# Changing a minibinder one step at a time against a bacterial RNA polymerase alpha-subunit domain

The target is the DNA-directed RNA polymerase subunit alpha C-terminal domain-containing protein from *Bacteroides fragilis*; the sequence shown may be one domain of it.

Target sequence: MTLEQADEDIPWLTVKLLSLNLLTELNLETRIKNCLRTLGIITVEDLLRYIKRGGGMRCLSGSRNFGAKSCKTLILELEKIGVMDSDGDSQLFKYIE

Starting binder, a minibinder: QNFGVDLEELERMVDEEPVISSRIRRFFQRRIRKAKRLRRQIEQEKNPDERERLIEILRSMFSEVFEQFAEVVALLRAQ

Predicted complex (target, then binder):
Amino acid sequence: MTLEQADEDIPWLTVKLLSLNLLTELNLETRIKNCLRTLGIITVEDLLRYIKRGGGMRCLSGSRNFGAKSCKTLILELEKIGVMDSDGDSQLFKYIE
Amino acid sequence: QNFGVDLEELERMVDEEPVISSRIRRFFQRRIRKAKRLRRQIEQEKNPDERERLIEILRSMFSEVFEQFAEVVALLRAQ
């Protein structure tokens, strides 16, 4: 029997990663940072919540000035800090409401 | 009795902090509830050596939670 791990305590490292400011911690072009600000996305948690509610990473590429190249750049930077894999998936999504 | 830590003030700080998300707030609230359970255990402990051991654990837990909370707030308030 497979059990959902709904009662697992959130690790401190996860809380810290979710709290990181994307605009200061990632090496992103000003254009990408401005798009994130316009969407109200400041932290890793904000971004993951936006993606989860939008049905996947591609929800970002529907925004003006945020195309597929920007998504690839964002995934690469998030992978560097341990937030995402190369496919844009994340173990952190289970902690996003 | 607070045994050298003010859990109620830390709880108020966490509850009222506007920059943290509901998820992060619950993480700290859960830790504070754990500390409050330990405080109740200390109040009931009759063995003075065990009581002092538990008080040291409570103080360590409080310091850890306070420092982690301060760190998260600093991260969220920074540019």
């Amino acid at each position: 029997m497979t059990l959902e791990q709904a009662d697992e305590d959130i690790p401190w490292l996860t809380v810290k990663l979710l709290s990181l400011n994307l605009l200061t911690e990632l090496n992103l072009e000003t254009r990408i940072k401005n798009c994130l600000r316009t969407l109200g996305i400041i932290t890793v948690e904000d971004l993951l919540r936006y993606i989860k509610r939008g049905g996947g990473m591609r929800c970002l590429s529907g925004s003006r000035n945020f195309g597929a190249k920007s998504c690839k750049t964002l995934i690469l930077e998030l992978e560097k800090i341990g937030v995402m894999d190369s496919d844009g998936d994340s173990q952190l999504f289970k902690y996003i409401e | 009795q607070n045994f050298g830590v003010d859990l109620e003030e830390l709880e108020r700080m966490v509850d009222e902090e506007p920059v943290i998300s509901s998820r992060i707030r619950r993480f700290f609230q859960r830790r504070i509830r754990k500390a409050k359970r330990l405080r109740r255990q200390i109040e009931q402990e009759k063995n003075p050596d065990e009581r002092e051991r538990l008080i040291e654990i409570l103080r360590s837990m409080f310091s850890e939670v306070f420092e982690q909370f301060a760190e998260v707030v600093a991260l969220l308030r920074a540019q």

All structures here are computed models, and every effect on binding is likewise a calculated prediction, not a laboratory measurement.

## 1. Positions 68 and 75

The first variant is p.Gln68Asn/p.Leu75Val, with both mutations in the binder's helix 3. In the parent sequence, Gln68 lies against the target's Trp12, while Leu75 makes only light contact with the target's Lys16 and Ser19.

Predicted affinity falls, so the parent sequence stays as it is. The model does not place either new side chain reliably. Both replacements are shorter than the originals, which may weaken their reach to the target, but the pair cannot show which mutation matters.

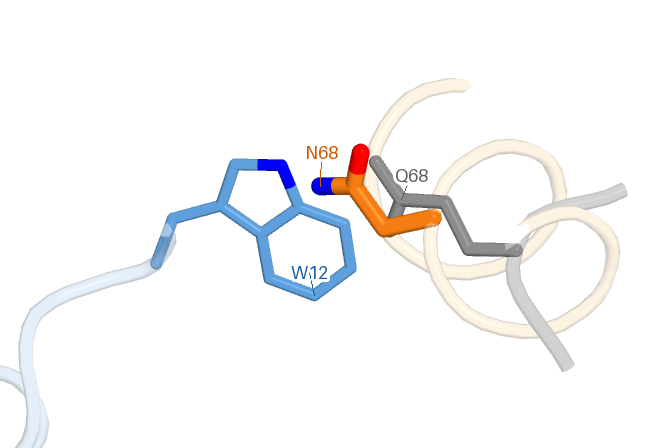
Close-up of p.Gln68Asn near the target's Trp12, with the old side chain in gray, the new one in orange and the target in blue. The close-ups each come from a single predicted structure, whose polar contacts are dashed; the text goes by what most predictions agree on, which may be fewer bonds.

## 2. Positions 63 and 68

The next variant, p.Ser63Asp/p.Gln68Val, returns to helix 3. Ser63 has no lasting contact with the target; Gln68 again starts out against Trp12.

This is a poorer predicted binder, and the parent sequence is kept. No dependable contacts can be read for Asp63 or Val68. Valine is shorter than glutamine and lacks its polar end, a possible handicap beside Trp12, though Asp63 could also contribute to the loss.

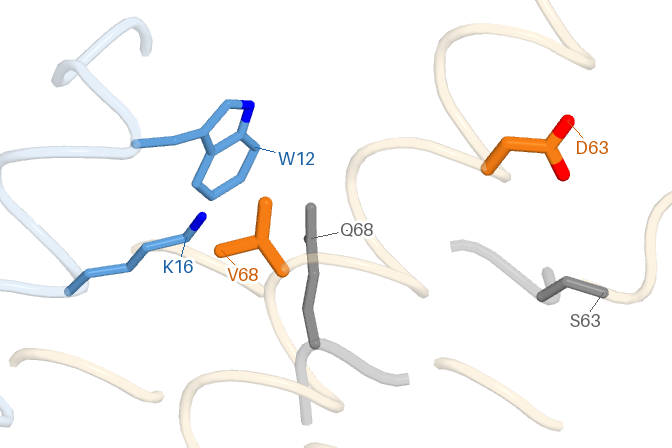
Close-up of p.Ser63Asp/p.Gln68Val, with the target's Trp12 and Lys16.

## 3. Position 79

The variant p.Gln79Arg changes the binder's last residue, in a loop after helix 3. Gln79 just grazes the target's Asn21.

Predicted affinity is essentially unchanged, and the parent sequence carries on. Arg79 touches Asn21 just as lightly. A positive charge seems to gain little here, probably because it finds no acidic partner.

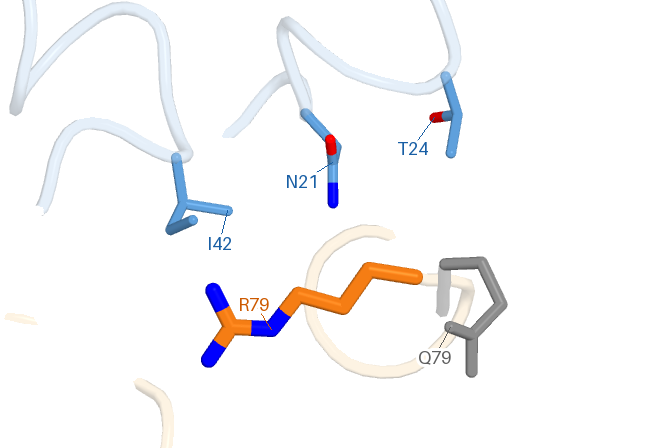
Close-up of p.Gln79Arg, with the target's Asn21, Thr24 and Ile42.

## 4. Position 71

In p.Glu71Asp, a helix 3 residue changes but its negative charge does not. Glu71 packs along the target's Lys16 and forms a salt bridge with it.

The mutation is predicted to impair binding, so Glu71 remains in the parent sequence. The new contacts are not resolved with confidence. Aspartate is one carbon shorter than glutamate, so the likely problem is reach: the right charge may sit too far from Lys16.

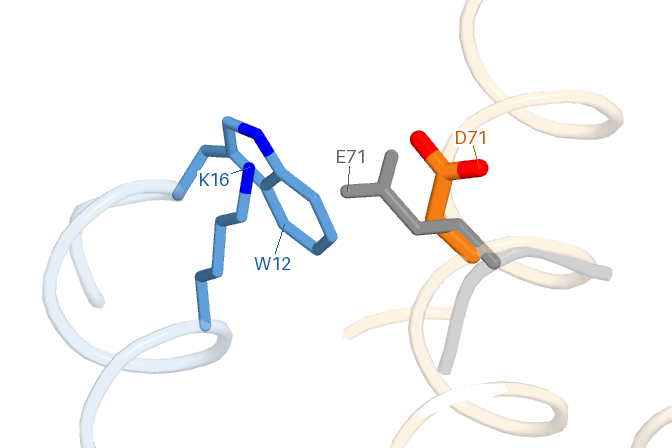
Close-up of p.Glu71Asp, with the target's Trp12 and Lys16.

## 5. Position 79 again

The variant p.Gln79Tyr places an aromatic ring at the terminal loop position, where Gln79 only skims Asn21.

Predicted affinity barely moves, and the parent sequence is retained. Yet the contacts look richer: Tyr79 hydrogen-bonds to the backbone of the target's Ser19 and Asn21, and packs against Asn21, Ile42 and Thr43. The contacts do not explain why this brings no predicted gain. More contact is not automatically better binding.

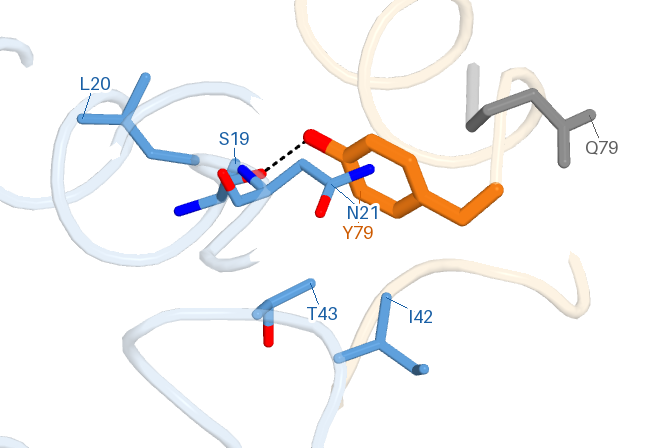
Close-up of p.Gln79Tyr, with the old binder laid onto the new pose and the target's Ser19, Leu20, Asn21, Ile42 and Thr43 shown.

## 6. Position 68 alone

Here p.Gln68Thr is the only mutation. The residue it replaces, in helix 3, rests on Trp12.

The variant is a poorer predicted binder, and Gln68 stays. Thr68 has no trustworthy placement in the model. Threonine keeps some polarity but is shorter than glutamine, so lost reach across Trp12 is a reasonable inference.

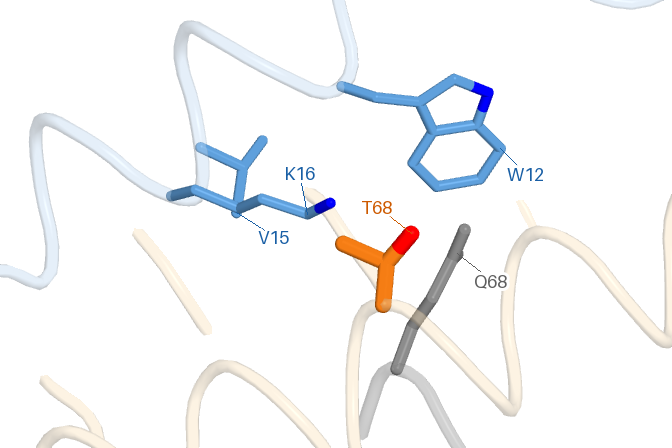
Close-up of p.Gln68Thr, with the target's Trp12, Val15 and Lys16.

## 7. Positions 27 and 71

The variant p.Phe27Ile/p.Glu71Asp joins a helix 2 mutation to one in helix 3. Phe27 packs against the target's Ile10, Trp12 and Val15, a greasy patch; Glu71 pairs with Lys16.

Predicted affinity falls, leaving the parent sequence unchanged. Neither new residue is confidently positioned. Isoleucine is still hydrophobic but lacks the aromatic ring, which may matter beside Trp12. Since p.Glu71Asp is also predicted to impair binding alone, the share due to Phe27 remains unknown.

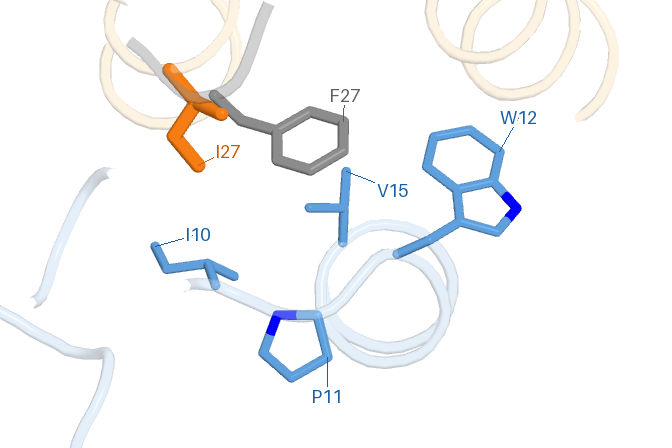
Close-up of p.Phe27Ile, with the target's Ile10, Pro11, Trp12 and Val15.

## 8. Position 26

In p.Arg26Leu, a charged helix 2 residue becomes hydrophobic. Arg26 forms a salt bridge with the target's Glu97.

Predicted affinity holds steady, and the parent sequence is not replaced. Leu26 loses the salt bridge and makes only slight contact with the target's Asp7. The charge pair therefore appears to add little net benefit in this prediction, perhaps because water would otherwise satisfy both charges.

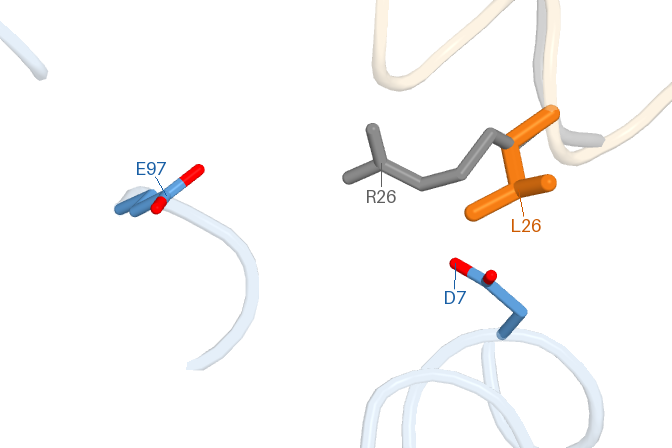
Close-up of p.Arg26Leu, with the target's Asp7 and Glu97.

## 9. Position 24

The variant p.Ile24Leu exchanges two hydrophobic residues of the same size but different branching. Ile24, in helix 2, packs against the target's Val15.

The mutation is predicted to impair binding, so Ile24 stays. The model gives no reliable view of Leu24's contacts. With size and polarity matched, side-chain shape is the likeliest difference, suggesting a close fit around Val15.

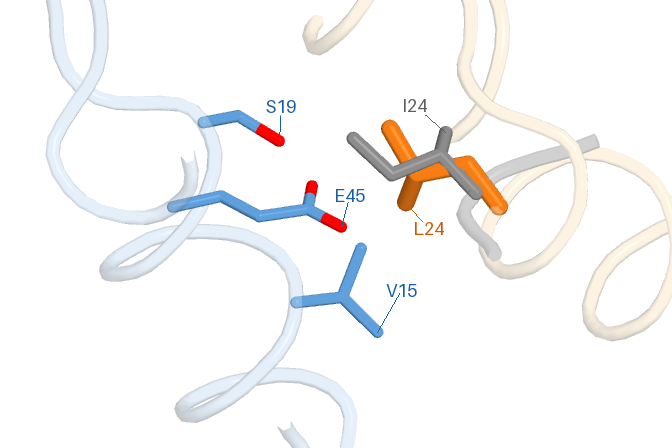
Close-up of p.Ile24Leu, with the target's Val15, Ser19 and Glu45.

## 10. Positions 26 and 27

Two neighbours in helix 2 change in p.Arg26Lys/p.Phe27Trp. Arg26 is salt-bridged to Glu97, and Phe27 covers Ile10, Trp12 and Val15.

The result is a poorer predicted binder, and neither mutation is kept. Neither side chain settles into a credible position. Lysine preserves the positive charge, whereas tryptophan is larger than phenylalanine and may crowd the patch. That remains a guess, because the mutations are not tested separately.

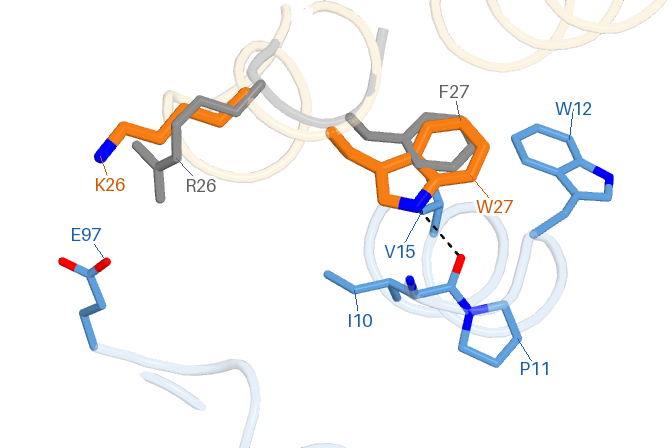
Close-up of p.Arg26Lys/p.Phe27Trp, with the target's Ile10, Pro11, Trp12, Val15 and Glu97.

## 11. Position 23

The variant p.Arg23Tyr acts near the start of helix 2. Arg23 hydrogen-bonds to the backbone of the target's Tyr95, packs against Tyr95 and Glu97, and forms a salt bridge with Glu97.

Predicted affinity falls, and the parent sequence keeps Arg23. Tyr23's contacts cannot be read with confidence. The mutation both removes a positive charge and adds a bulky ring, and this result alone cannot tell which is harmful.

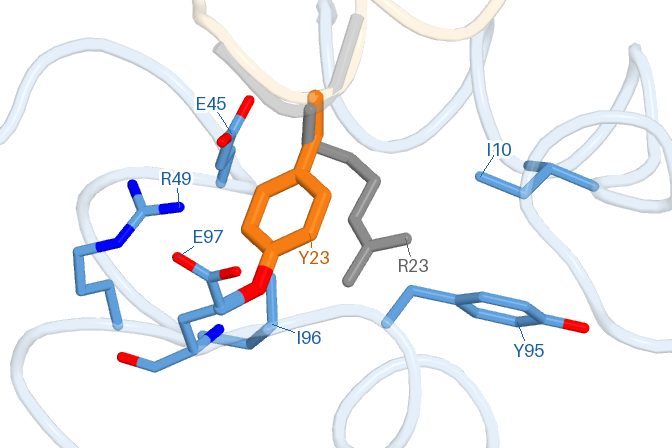
Close-up of p.Arg23Tyr, with the target's Ile10, Glu45, Arg49, Tyr95, Ile96 and Glu97.

## 12. Position 30

In p.Arg30Gln, a helix 2 residue loses its charge but stays polar. Arg30 forms a salt bridge with Asp9, in an acidic loop of the target.

This variant is predicted to improve binding and becomes the new parent sequence. Gln30 makes only light contact with the target's Asp7, Glu8 and Asp9, so the contacts do not account for the gain. Possibly a neutral polar group suits this loop because it need not give up water around a full charge.

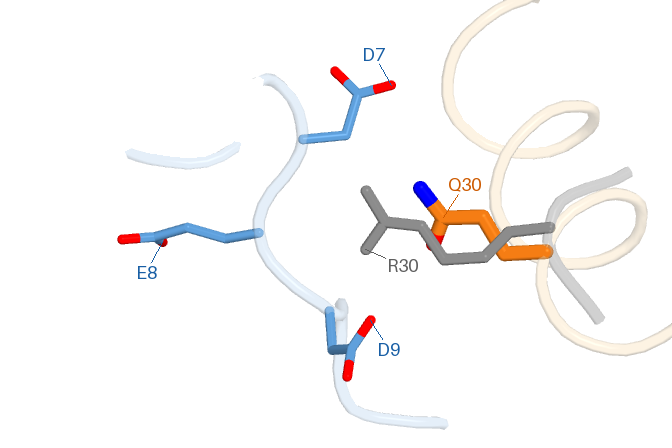
Close-up of p.Arg30Gln, with the target's Asp7, Glu8 and Asp9.

## 13. Position 23 again

The variant p.Arg23Ile is built on the parent sequence containing Gln30. There, Arg23 forms a salt bridge with Asp7 and packs against Ile10 and Glu97.

Predicted affinity rises strongly, and Ile23 is carried forward. It packs against Tyr95 and Glu97. Elsewhere, the binder's Arg26 now packs on Ile10, Phe27 on Pro11, and Gln30 hydrogen-bonds to the backbone of Ile10. A compact hydrophobic side chain seems to suit this spot. Loss of charge alone is thus unlikely to explain the poor prediction for Tyr23, although the two parent sequences differ at position 30.

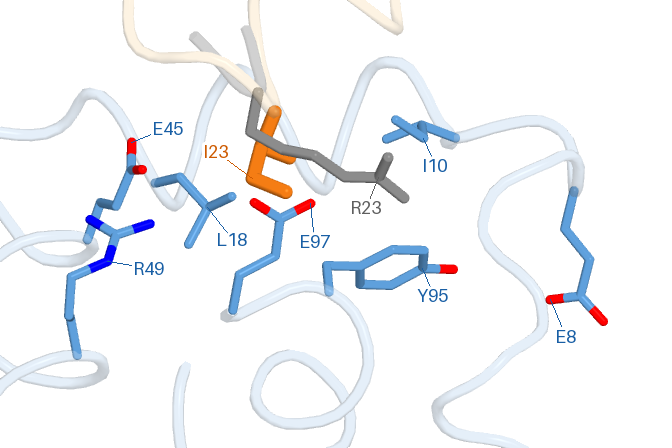
Close-up of p.Arg23Ile, with the target's Glu8, Ile10, Leu18, Glu45, Arg49, Tyr95 and Glu97.

## 14. Positions 26 and 71

The variant p.Arg26Gln/p.Glu71Arg changes one residue in each of helices 2 and 3. In the current parent sequence, Arg26 packs on Ile10, while Glu71 has only light contact with Trp12 and Lys16.

This is a better predicted binder, and both mutations enter the parent sequence. Gln26 touches Ile10 lightly, and Arg71 does the same with Trp12. Nearby, Ile23 now packs on Ile10, and Gln30 on Asp9 and Ile10. The gain may reflect this closer packing around Ile10, but it cannot be divided between the mutations.

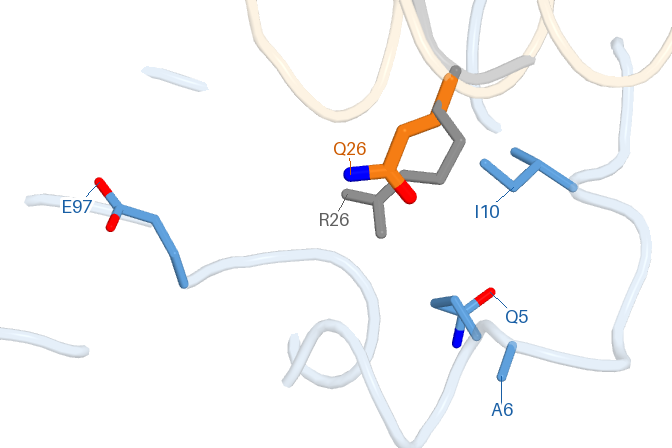
Close-up of p.Arg26Gln, with the target's Gln5, Ala6, Ile10 and Glu97.

## 15. Positions 68 and 79

The variant p.Gln68Tyr/p.Gln79Val changes helix 3 and the terminal loop. Gln68 packs on Trp12; Gln79 now hydrogen-bonds to Asn21 and packs against Asn21 and Ile42.

Predicted affinity drops sharply, so both glutamines stay. Tyr68 packs on Trp12 and Val15 and hydrogen-bonds to the backbone of Lys16, but the binder's Val72 loses its packing on Trp12. Val79 keeps its packing without the hydrogen bond, as expected for a nonpolar side chain. These modest losses do not fully explain so large a fall.

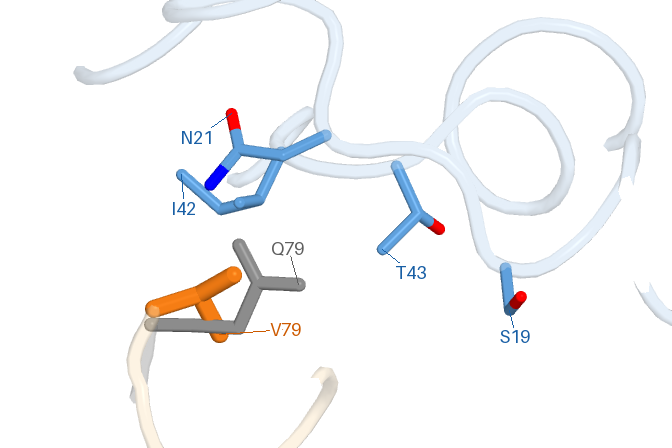
Close-up of p.Gln79Val, with the target's Ser19, Asn21, Ile42 and Thr43.

## 16. Position 31

In p.Arg31Leu, a helix 2 arginine becomes hydrophobic. Arg31 hydrogen-bonds to the backbone of the target's Ile10.

The mutation is predicted to impair binding severely, and Arg31 is retained. Leu31 has no lasting target contact and cannot replace the hydrogen bond. The binder's Ser22 gains a hydrogen bond to Glu97 and Phe28 packs on Trp12, but Gln30 loses its hydrogen bond to the backbone of Glu8, and Leu75 and Leu76 lose their packing on Ser19.

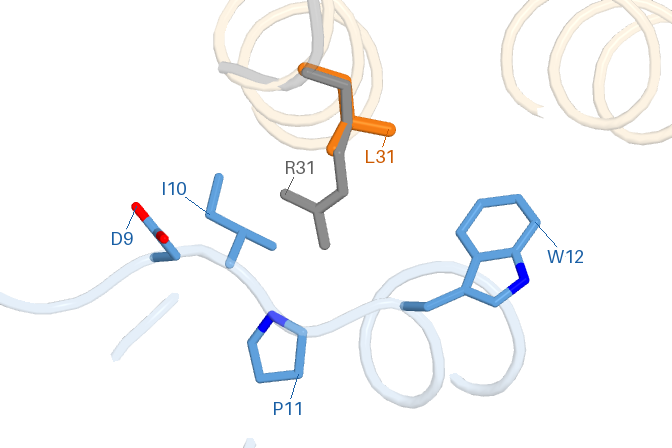
Close-up of p.Arg31Leu, with the target's Asp9, Ile10, Pro11 and Trp12.

## The final design

The best predicted binder is the parent sequence from variant 14, carrying p.Arg23Ile/p.Arg26Gln/p.Arg30Gln/p.Glu71Arg. Its predicted affinity is far higher than that of the starting binder.

Final binder: QNFGVDLEELERMVDEEPVISSIIRQFFQQRIRKAKRLRRQIEQEKNPDERERLIEILRSMFSEVFEQFARVVALLRAQ

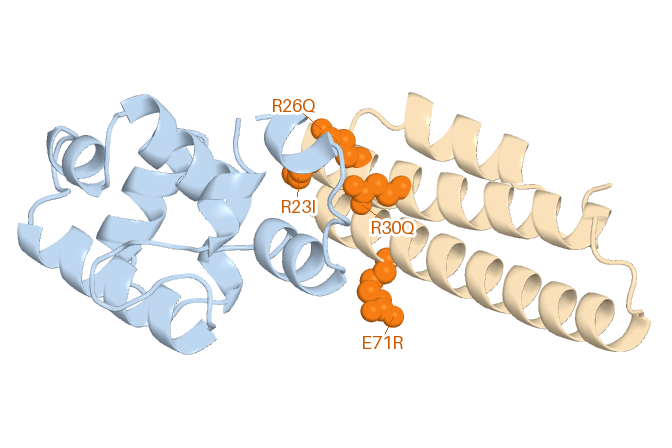
The whole final complex, with the target in pale blue, the binder in pale orange and the side chains that differ from the start as orange spheres.

## What this target wants from a binder

The predictions favor a hydrophobic core on helix 2. Position 23 does best with compact isoleucine, against Ile10 and Tyr95; tyrosine fares poorly. Isoleucine is preferred to leucine at position 24, beside Val15. Phe27 covers Ile10, Pro11, Trp12 and Val15, and is best kept, though its replacements were tested only in pairs.

Around the target's acidic loop, polarity helps, but more charge is not always better. Neutral glutamine is favored at position 30, while Arg31 should stay for its hydrogen bond to Ile10's backbone. Lys34 forms a salt bridge with Asp9 in the final model, but is untested. Position 26 tolerates leucine; glutamine there is favored only together with Arg71.

On helix 3, glutamine is the safest choice at position 68, against Trp12: threonine alone is predicted to be worse, as are the pairs containing asparagine, valine or tyrosine. Val72, Leu75 and Leu76 add hydrophobic packing. At position 71, avoid shortening glutamate to aspartate in the starting design; arginine's own effect is unresolved. Position 79 is permissive to single changes in the starting design, but valine there belongs to a pair with a sharp predicted loss.

Above all, judge a mutation by how the whole interface responds, not by the number of contacts it adds.